Researcher: An arginine on a loop, directly after a pair of glutamates, marks this site on the Xcc1710-like domain-containing protein from a Pseudomonadota bacterium.

The target sequence is: MKLHEHIQRHMNLVSRYGPAGIEVNGMNHARPLILAPGFIHADWIAGPEQLTPESLAPLWPLDPRVVLVGATGVAVAGLKSLRSFLATRQVALEVMDLGAACRTYNVLAQEERQVVALLFPS

The starting nanobody is: QVQLVESGGGLVQSGDSLRLSCTASGRISSFSLFGWYRQAPGKRRELVADIWSVGRPKYADSVKGRFTISRDNTKDTVYLQMNSLKPEDTAVYYCNALQLSSLERYWGKGTQVTVSS

Predicted complex (target, then binder):
Amino acid sequence: MKLHEHIQRHMNLVSRYGPAGIEVNGMNHARPLILAPGFIHADWIAGPEQLTPESLAPLWPLDPRVVLVGATGVAVAGLKSLRSFLATRQVALEVMDLGAACRTYNVLAQEERQVVALLFPS
Amino acid sequence: QVQLVESGGGLVQSGDSLRLSCTASGRISSFSLFGWYRQAPGKRRELVADIWSVGRPKYADSVKGRFTISRDNTKDTVYLQMNSLKPEDTAVYYCNALQLSSLERYWGKGTQVTVSS
């Protein structure tokens, strides 16, 4: 019987990304967002310059093992400090362009790797 | 091209220990995730343990407390210390590496572990 297989929670996956933003669950997100398999925080911060240890407070209940930062054309200045901070919490940081982050997030989420993506649309 | 070579398998008795090694050719620091998987005859390949570049290891419930994964980037090597081995641990053990920049996965050839009662 297949009924219980399809009752499992829907996993947040990126269905489309581009200049207009990132589509998850049929909704386009044009602002920075925190994305996890069971959590979306779209009213997060205004841009990557506001990415600080304090802005990561929503991550801790998610118990991530890896955080992806995805940004198009954004300099990674200051991310060494963020990487060191996450390492103190035993969380890996991977930095890549937005498209790569979306694709990588989907792979890791489907493998249940306790991934959180910090995505910055242009 | 990346190659992963496992070693350390063998035939042991219940309660014994083994240490598996997996050595990567190429720059190990470019790999984000290493893992050990195992496959017993007639069963699906299952995750045993994995470890990110930084952070806590993850273990299958069946091996938690008995197995320890670690990595030594200076030797391009990941280890699986297996203590208190049981007959149900009998399987071919495979090393796996994931390179996030390319989303490429690499598998070793596997090493046989056989635990007799």

How do they meet?

Modeller: All structures and outcomes here come from computation, not from experiment. That arginine is target R113, which, like target R65, forms a salt bridge with binder D50. Binder W52, in CDR2, lies against target R65, V66, A92 and L108, while CDR3 reaches the target helix around T104.

Researcher: The first trial edits the binder with S53R and L98R. S53 grazes target A92 and E94, and L98 grazes target L108. What happens?

Modeller: The modelled interaction gets stronger, and this becomes the parent sequence. R98 forms a salt bridge with target E111, though it lies near target R113, and R53 approaches target R83. The bridge may outweigh those repulsions, but neither edit is tested alone.

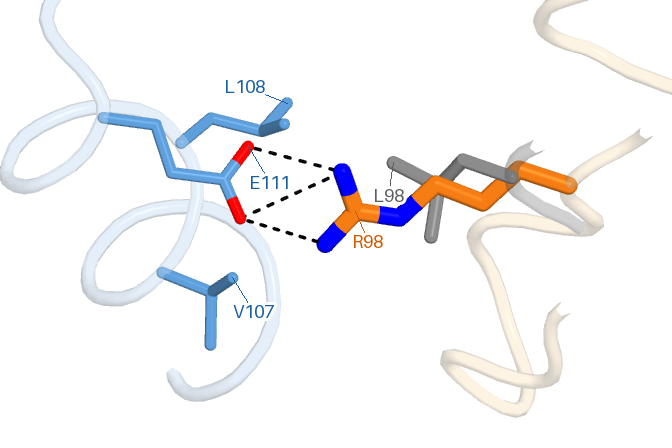
L98R beside target V107, L108 and E111, with the old side chain gray, the new one orange and target residues blue. These views use one predicted model apiece and draw its polar contacts as dashes; the discussion ignores those that don't recur across predictions.

Researcher: What about D50R, replacing the aspartate paired with target R113?

Modeller: Computed binding goes down sharply. R50 bridges to target E111 and E112 instead, which apparently cannot make up for losing the negative charge beside R113.

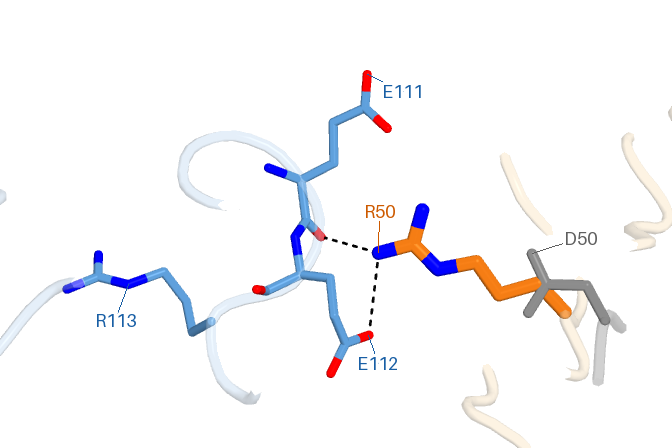
D50R with target E111, E112 and R113.

Researcher: Binder L100, in CDR3, rests on target E94, T104 and L108, with a backbone hydrogen bond to T104. How does L100H fare?

Modeller: It is predicted to destabilize the complex greatly, and no reliable pose emerges. A polar ring probably suits this largely hydrophobic spot poorly.

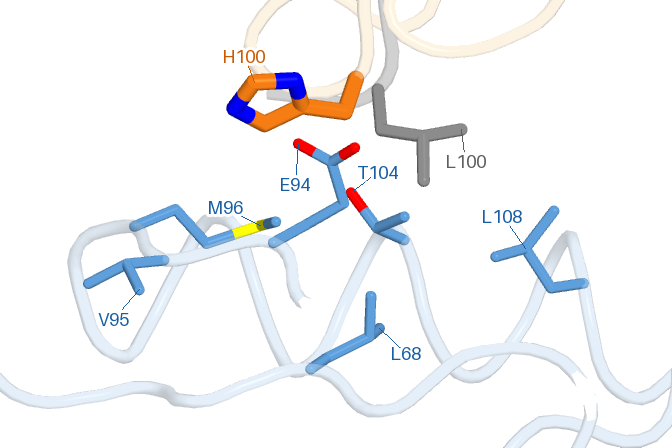
L100H with target E94, M96, T104 and L108.

Researcher: And S29F, at a CDR1 serine with no lasting target contact?

Modeller: Computed binding is essentially unchanged, so the edit is dropped. Phenylalanine finds no steady partner either.

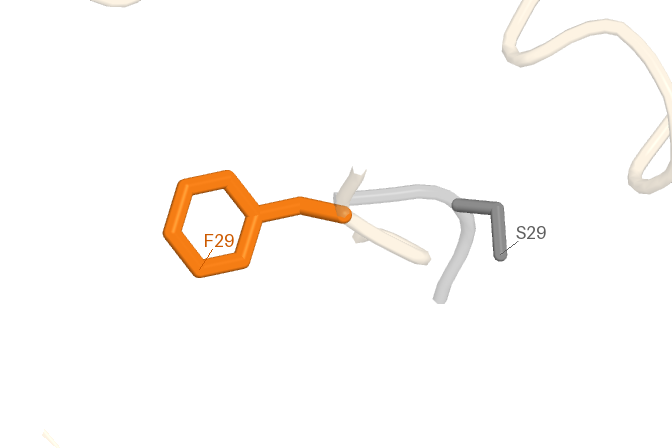
S29F, with no target residue close enough to draw.

Researcher: D50K, R98Y and L100V come together, replacing the partners of target R113, E111 and the T104 patch, respectively. What follows?

Modeller: The variant badly underperforms in silico and cannot be placed with confidence. Reversing a charge, removing a salt bridge and shortening the leucine could each contribute.

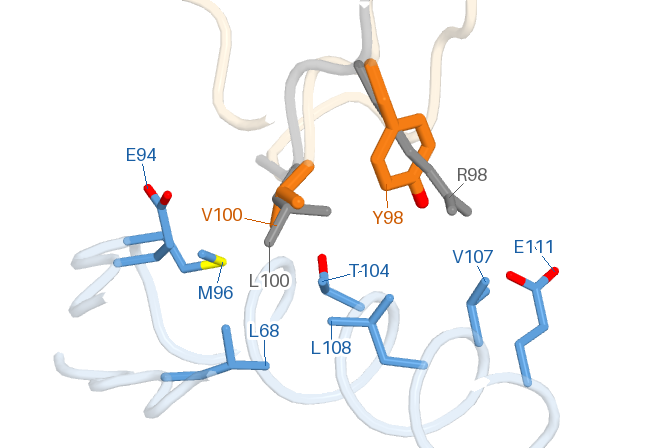
L100V and R98Y with target E94, T104, L108 and E111.

Researcher: What of S32K with G55S? Binder S32 hydrogen-bonds to target E94, and G55 just brushes target Q90.

Modeller: The modelled interaction gets much weaker. K32 gains a salt bridge to target E94 and S55 meets target R65, but binder V54 leaves target A87. The loops may shift unfavorably, and either edit could be responsible.

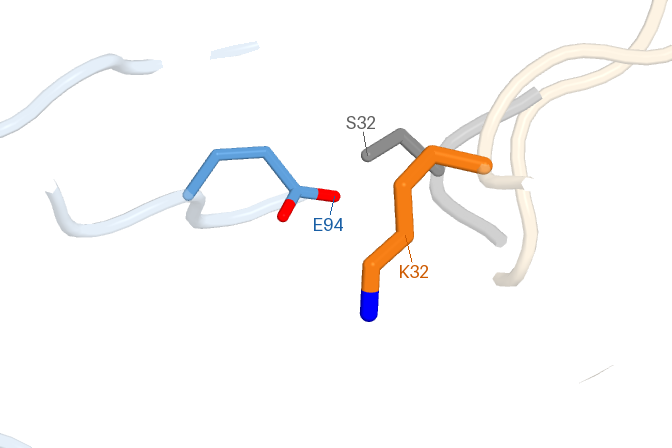
S32K with target E94.

Researcher: Suppose those positions take S32H and G55S, while R98Q replaces the arginine bridging to target E111?

Modeller: That is predicted to diminish binding severely. With no dependable pose, contacts cannot explain it. This trial and the previous one both replace S32 and G55, casting suspicion on those changes without separating them.

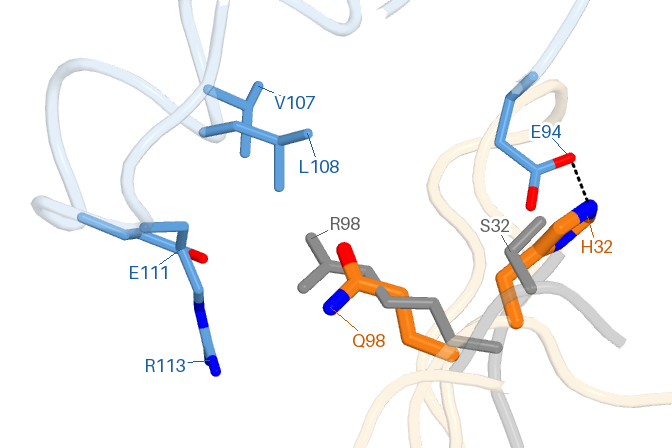
R98Q and S32H with target E94, E111 and R113.

Researcher: Next come W52F, K58R and Q99F. W52 lies on target V66, A92 and L108, K58 is near target R113, and Q99 has no steady contact. The result?

Modeller: Computed binding goes up, and all three enter the parent sequence. F52 keeps target V66 and A92 and trades L108 for R113. R58 leans on target R113 despite their like charges and hydrogen-bonds to the backbone of target E111, while F99 has no stable partner. A better CDR2 fit is plausible, but no edit is isolated.

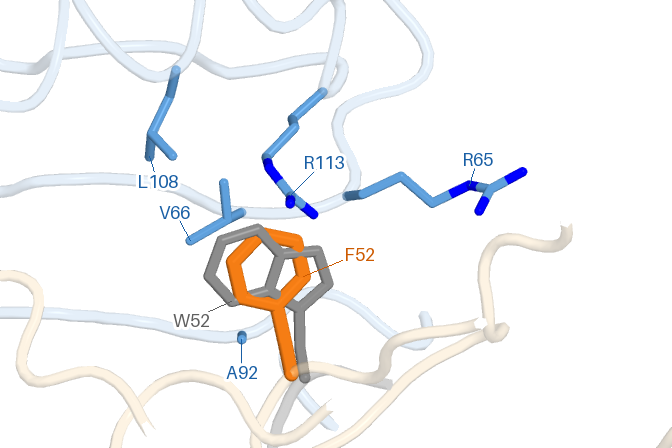
W52F with target R65, V66, A92, L108 and R113.

Researcher: What does L100Y do to the leucine's seat on target E94, T104 and L108?

Modeller: It is predicted to destabilize the complex substantially. Tyrosine keeps those contacts and adds target V66, so contacts alone do not explain the loss. Its bulk or its hydroxyl may be hard to bury.

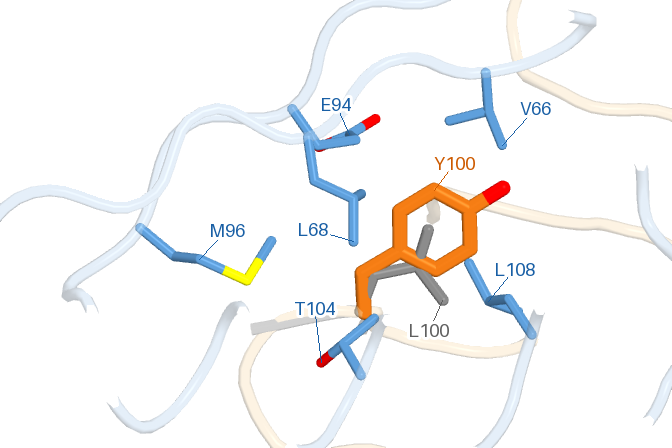
L100Y with target V66, E94, T104 and L108.

Researcher: And F31I, where the CDR1 phenylalanine makes no persistent target contact?

Modeller: It is predicted to boost binding and joins the parent sequence. I31 has no steady contact either, while binder R58 stops resting on target R113 and binder R105 loses its bridge to target E111. The gain is unexplained by contacts, though loop shape might matter.

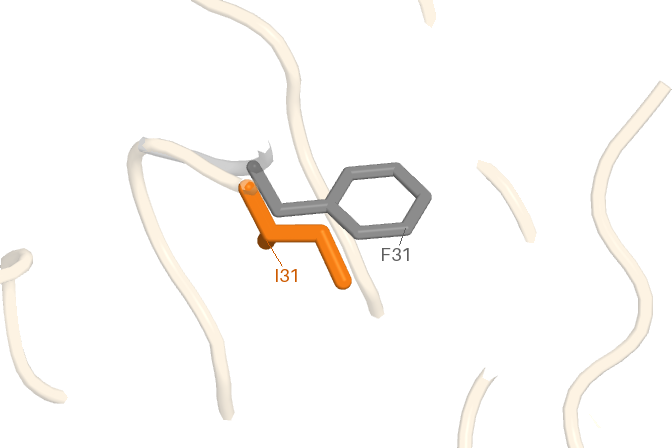
F31I, with no target residue near enough to show.

Researcher: How about F52Y, G55R and R56S? F52 touches target R65, V66, A92 and R113, G55 skims target Q90, and R56 bridges to target D63 while lying against R65.

Modeller: The modelled interaction stays about level, so the parent sequence stands. Y52 retains target V66 and A92, while R55 and S56 hardly reach the target. Binder R105 regains target E111, perhaps offsetting lost bridges, including that from binder R53 to target E94.

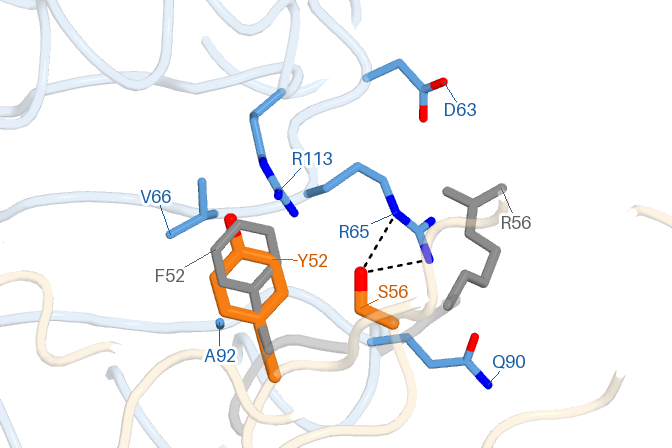
F52Y and R56S with target D63, R65, V66 and A92.

Researcher: R98T removes the arginine that pairs with target E111 near R113. What is its effect?

Modeller: Computed binding holds roughly steady, and R98 stays. Threonine makes no lasting contact, suggesting that in this background the bridge's benefit is about cancelled by repulsion from target R113.

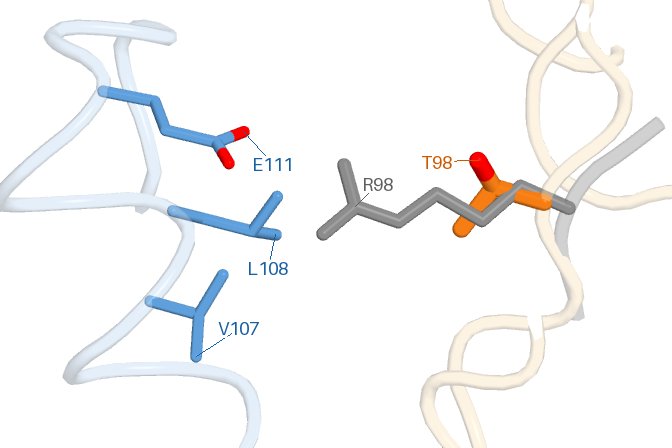
R98T with target V107, L108 and E111.

Researcher: And L33F with L100I? L33 only grazes target R113, and L100 sits on target E94, T104 and L108.

Modeller: The pair underperforms in silico by a wide margin. F33 presses on target R113 and I100 keeps the leucine's neighbors, but the backbone hydrogen bond to target T104 disappears, as does binder S32's bond to target E94. The altered shapes may unseat the loops.

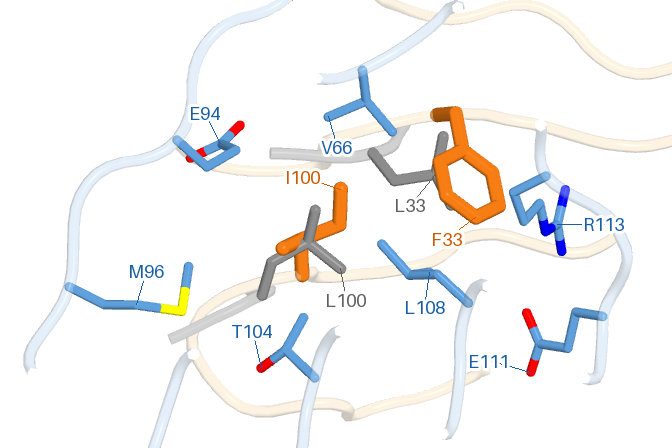
L100I and L33F with target E94, T104, L108 and R113.

Researcher: What about L100I alone, on that same patch?

Modeller: The modelled interaction gets weaker, though less drastically. Isoleucine keeps the backbone bond but loses target L108. Branching nearer the backbone probably fits less well, and L33F seems to add its own cost in the pair.

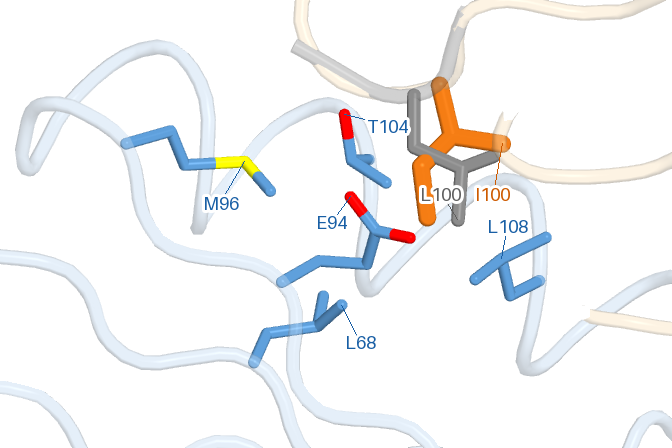
L100I with target E94, M96, T104 and L108.

Researcher: Binder L103 rests against target T104 and V107. How does L103Y do?

Modeller: It performs about equally in silico and is not kept. Tyrosine moves onto target A100 and R103, hydrogen-bonding to R103 and the backbone of A100, in what looks like an even trade.

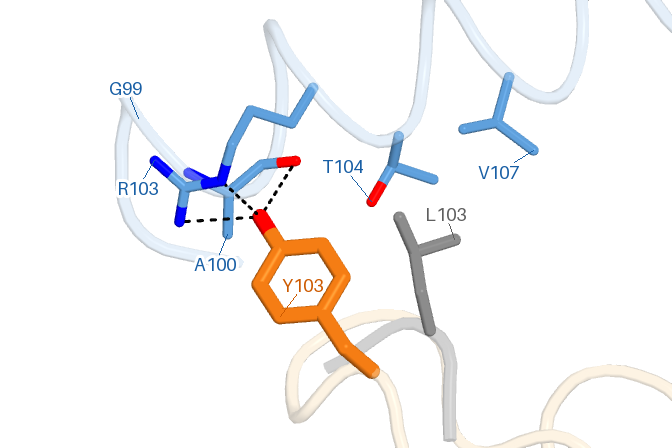
L103Y with target A100, R103, T104 and V107.

Researcher: And R58Y, where the arginine bonds to the backbone of target E111, close to R113?

Modeller: Computed binding hardly moves, so R58 remains. Y58 merely brushes target R65, while binder D50 gains a bridge to that residue. This and reduced repulsion may balance the lost contacts.

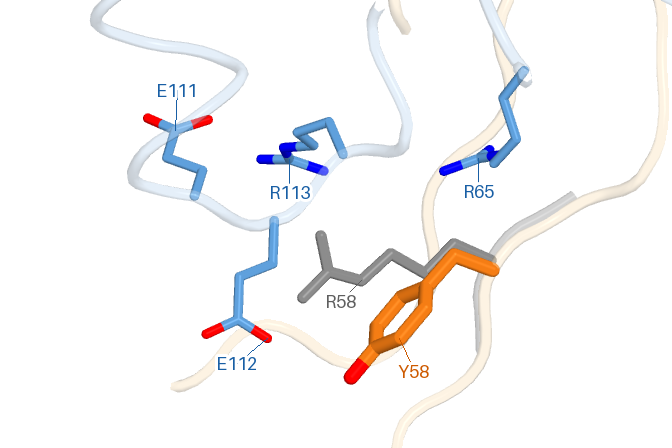
R58Y with target R65, E111, E112 and R113.

Researcher: What happens with D50R and L100F, replacing the partners of target R113 and the T104 patch?

Modeller: They are predicted to diminish binding greatly, leaving no trustworthy pose. D50R is already costly alone, so phenylalanine's share is unknown.

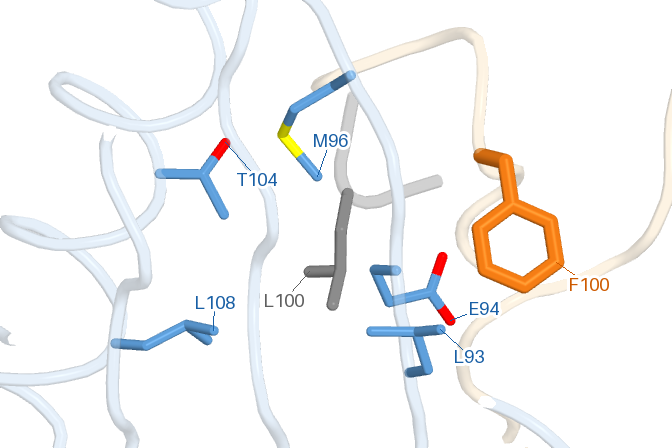
L100F laid onto the earlier design's pose, with target E94, M96, T104 and L108.

Researcher: Which design comes out best?

Modeller: The one carrying F31I, W52F, S53R, K58R, L98R and Q99F, which far outperforms the start in silico and has a confidently predicted interface.

Its sequence is: QVQLVESGGGLVQSGDSLRLSCTASGRISSISLFGWYRQAPGKRRELVADIFRVGRPRYADSVKGRFTISRDNTKDTVYLQMNSLKPEDTAVYYCNARFLSSLERYWGKGTQVTVSS

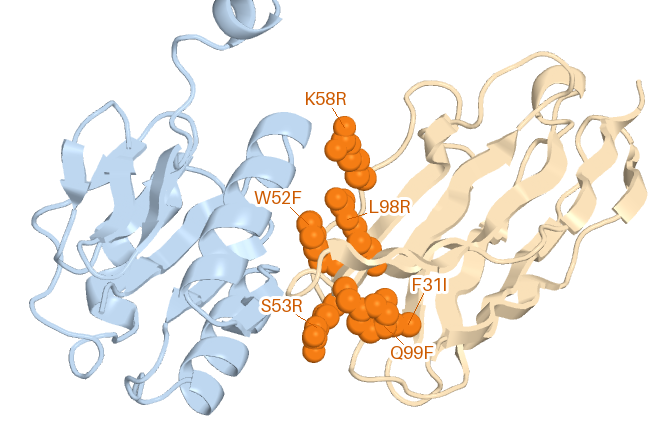
The final complex, with the target pale blue, the binder pale orange and side chains that differ from the start as orange spheres.

Researcher: What does this target want from a binder?

Modeller: The predictions most clearly favor leucine at binder position 100, against target E94, T104 and L108, and aspartate at 50, facing target R113. They also support an aromatic ring at binder 52 over target V66 and A92 and, less certainly, a small serine at 32 bonding to target E94. Binder V54 and L103 add hydrophobic packing, and isoleucine is preferred to phenylalanine at 31 without steady contact. Binder positions 58, 98 and 103 tolerate some change.

The predictions argue against a positive charge at binder 50, against histidine, tyrosine or even isoleucine at 100, and tentatively against extra bulk at 33. They favor preserving the fitted leucine and the aspartate's charge pairing over simply adding contacts.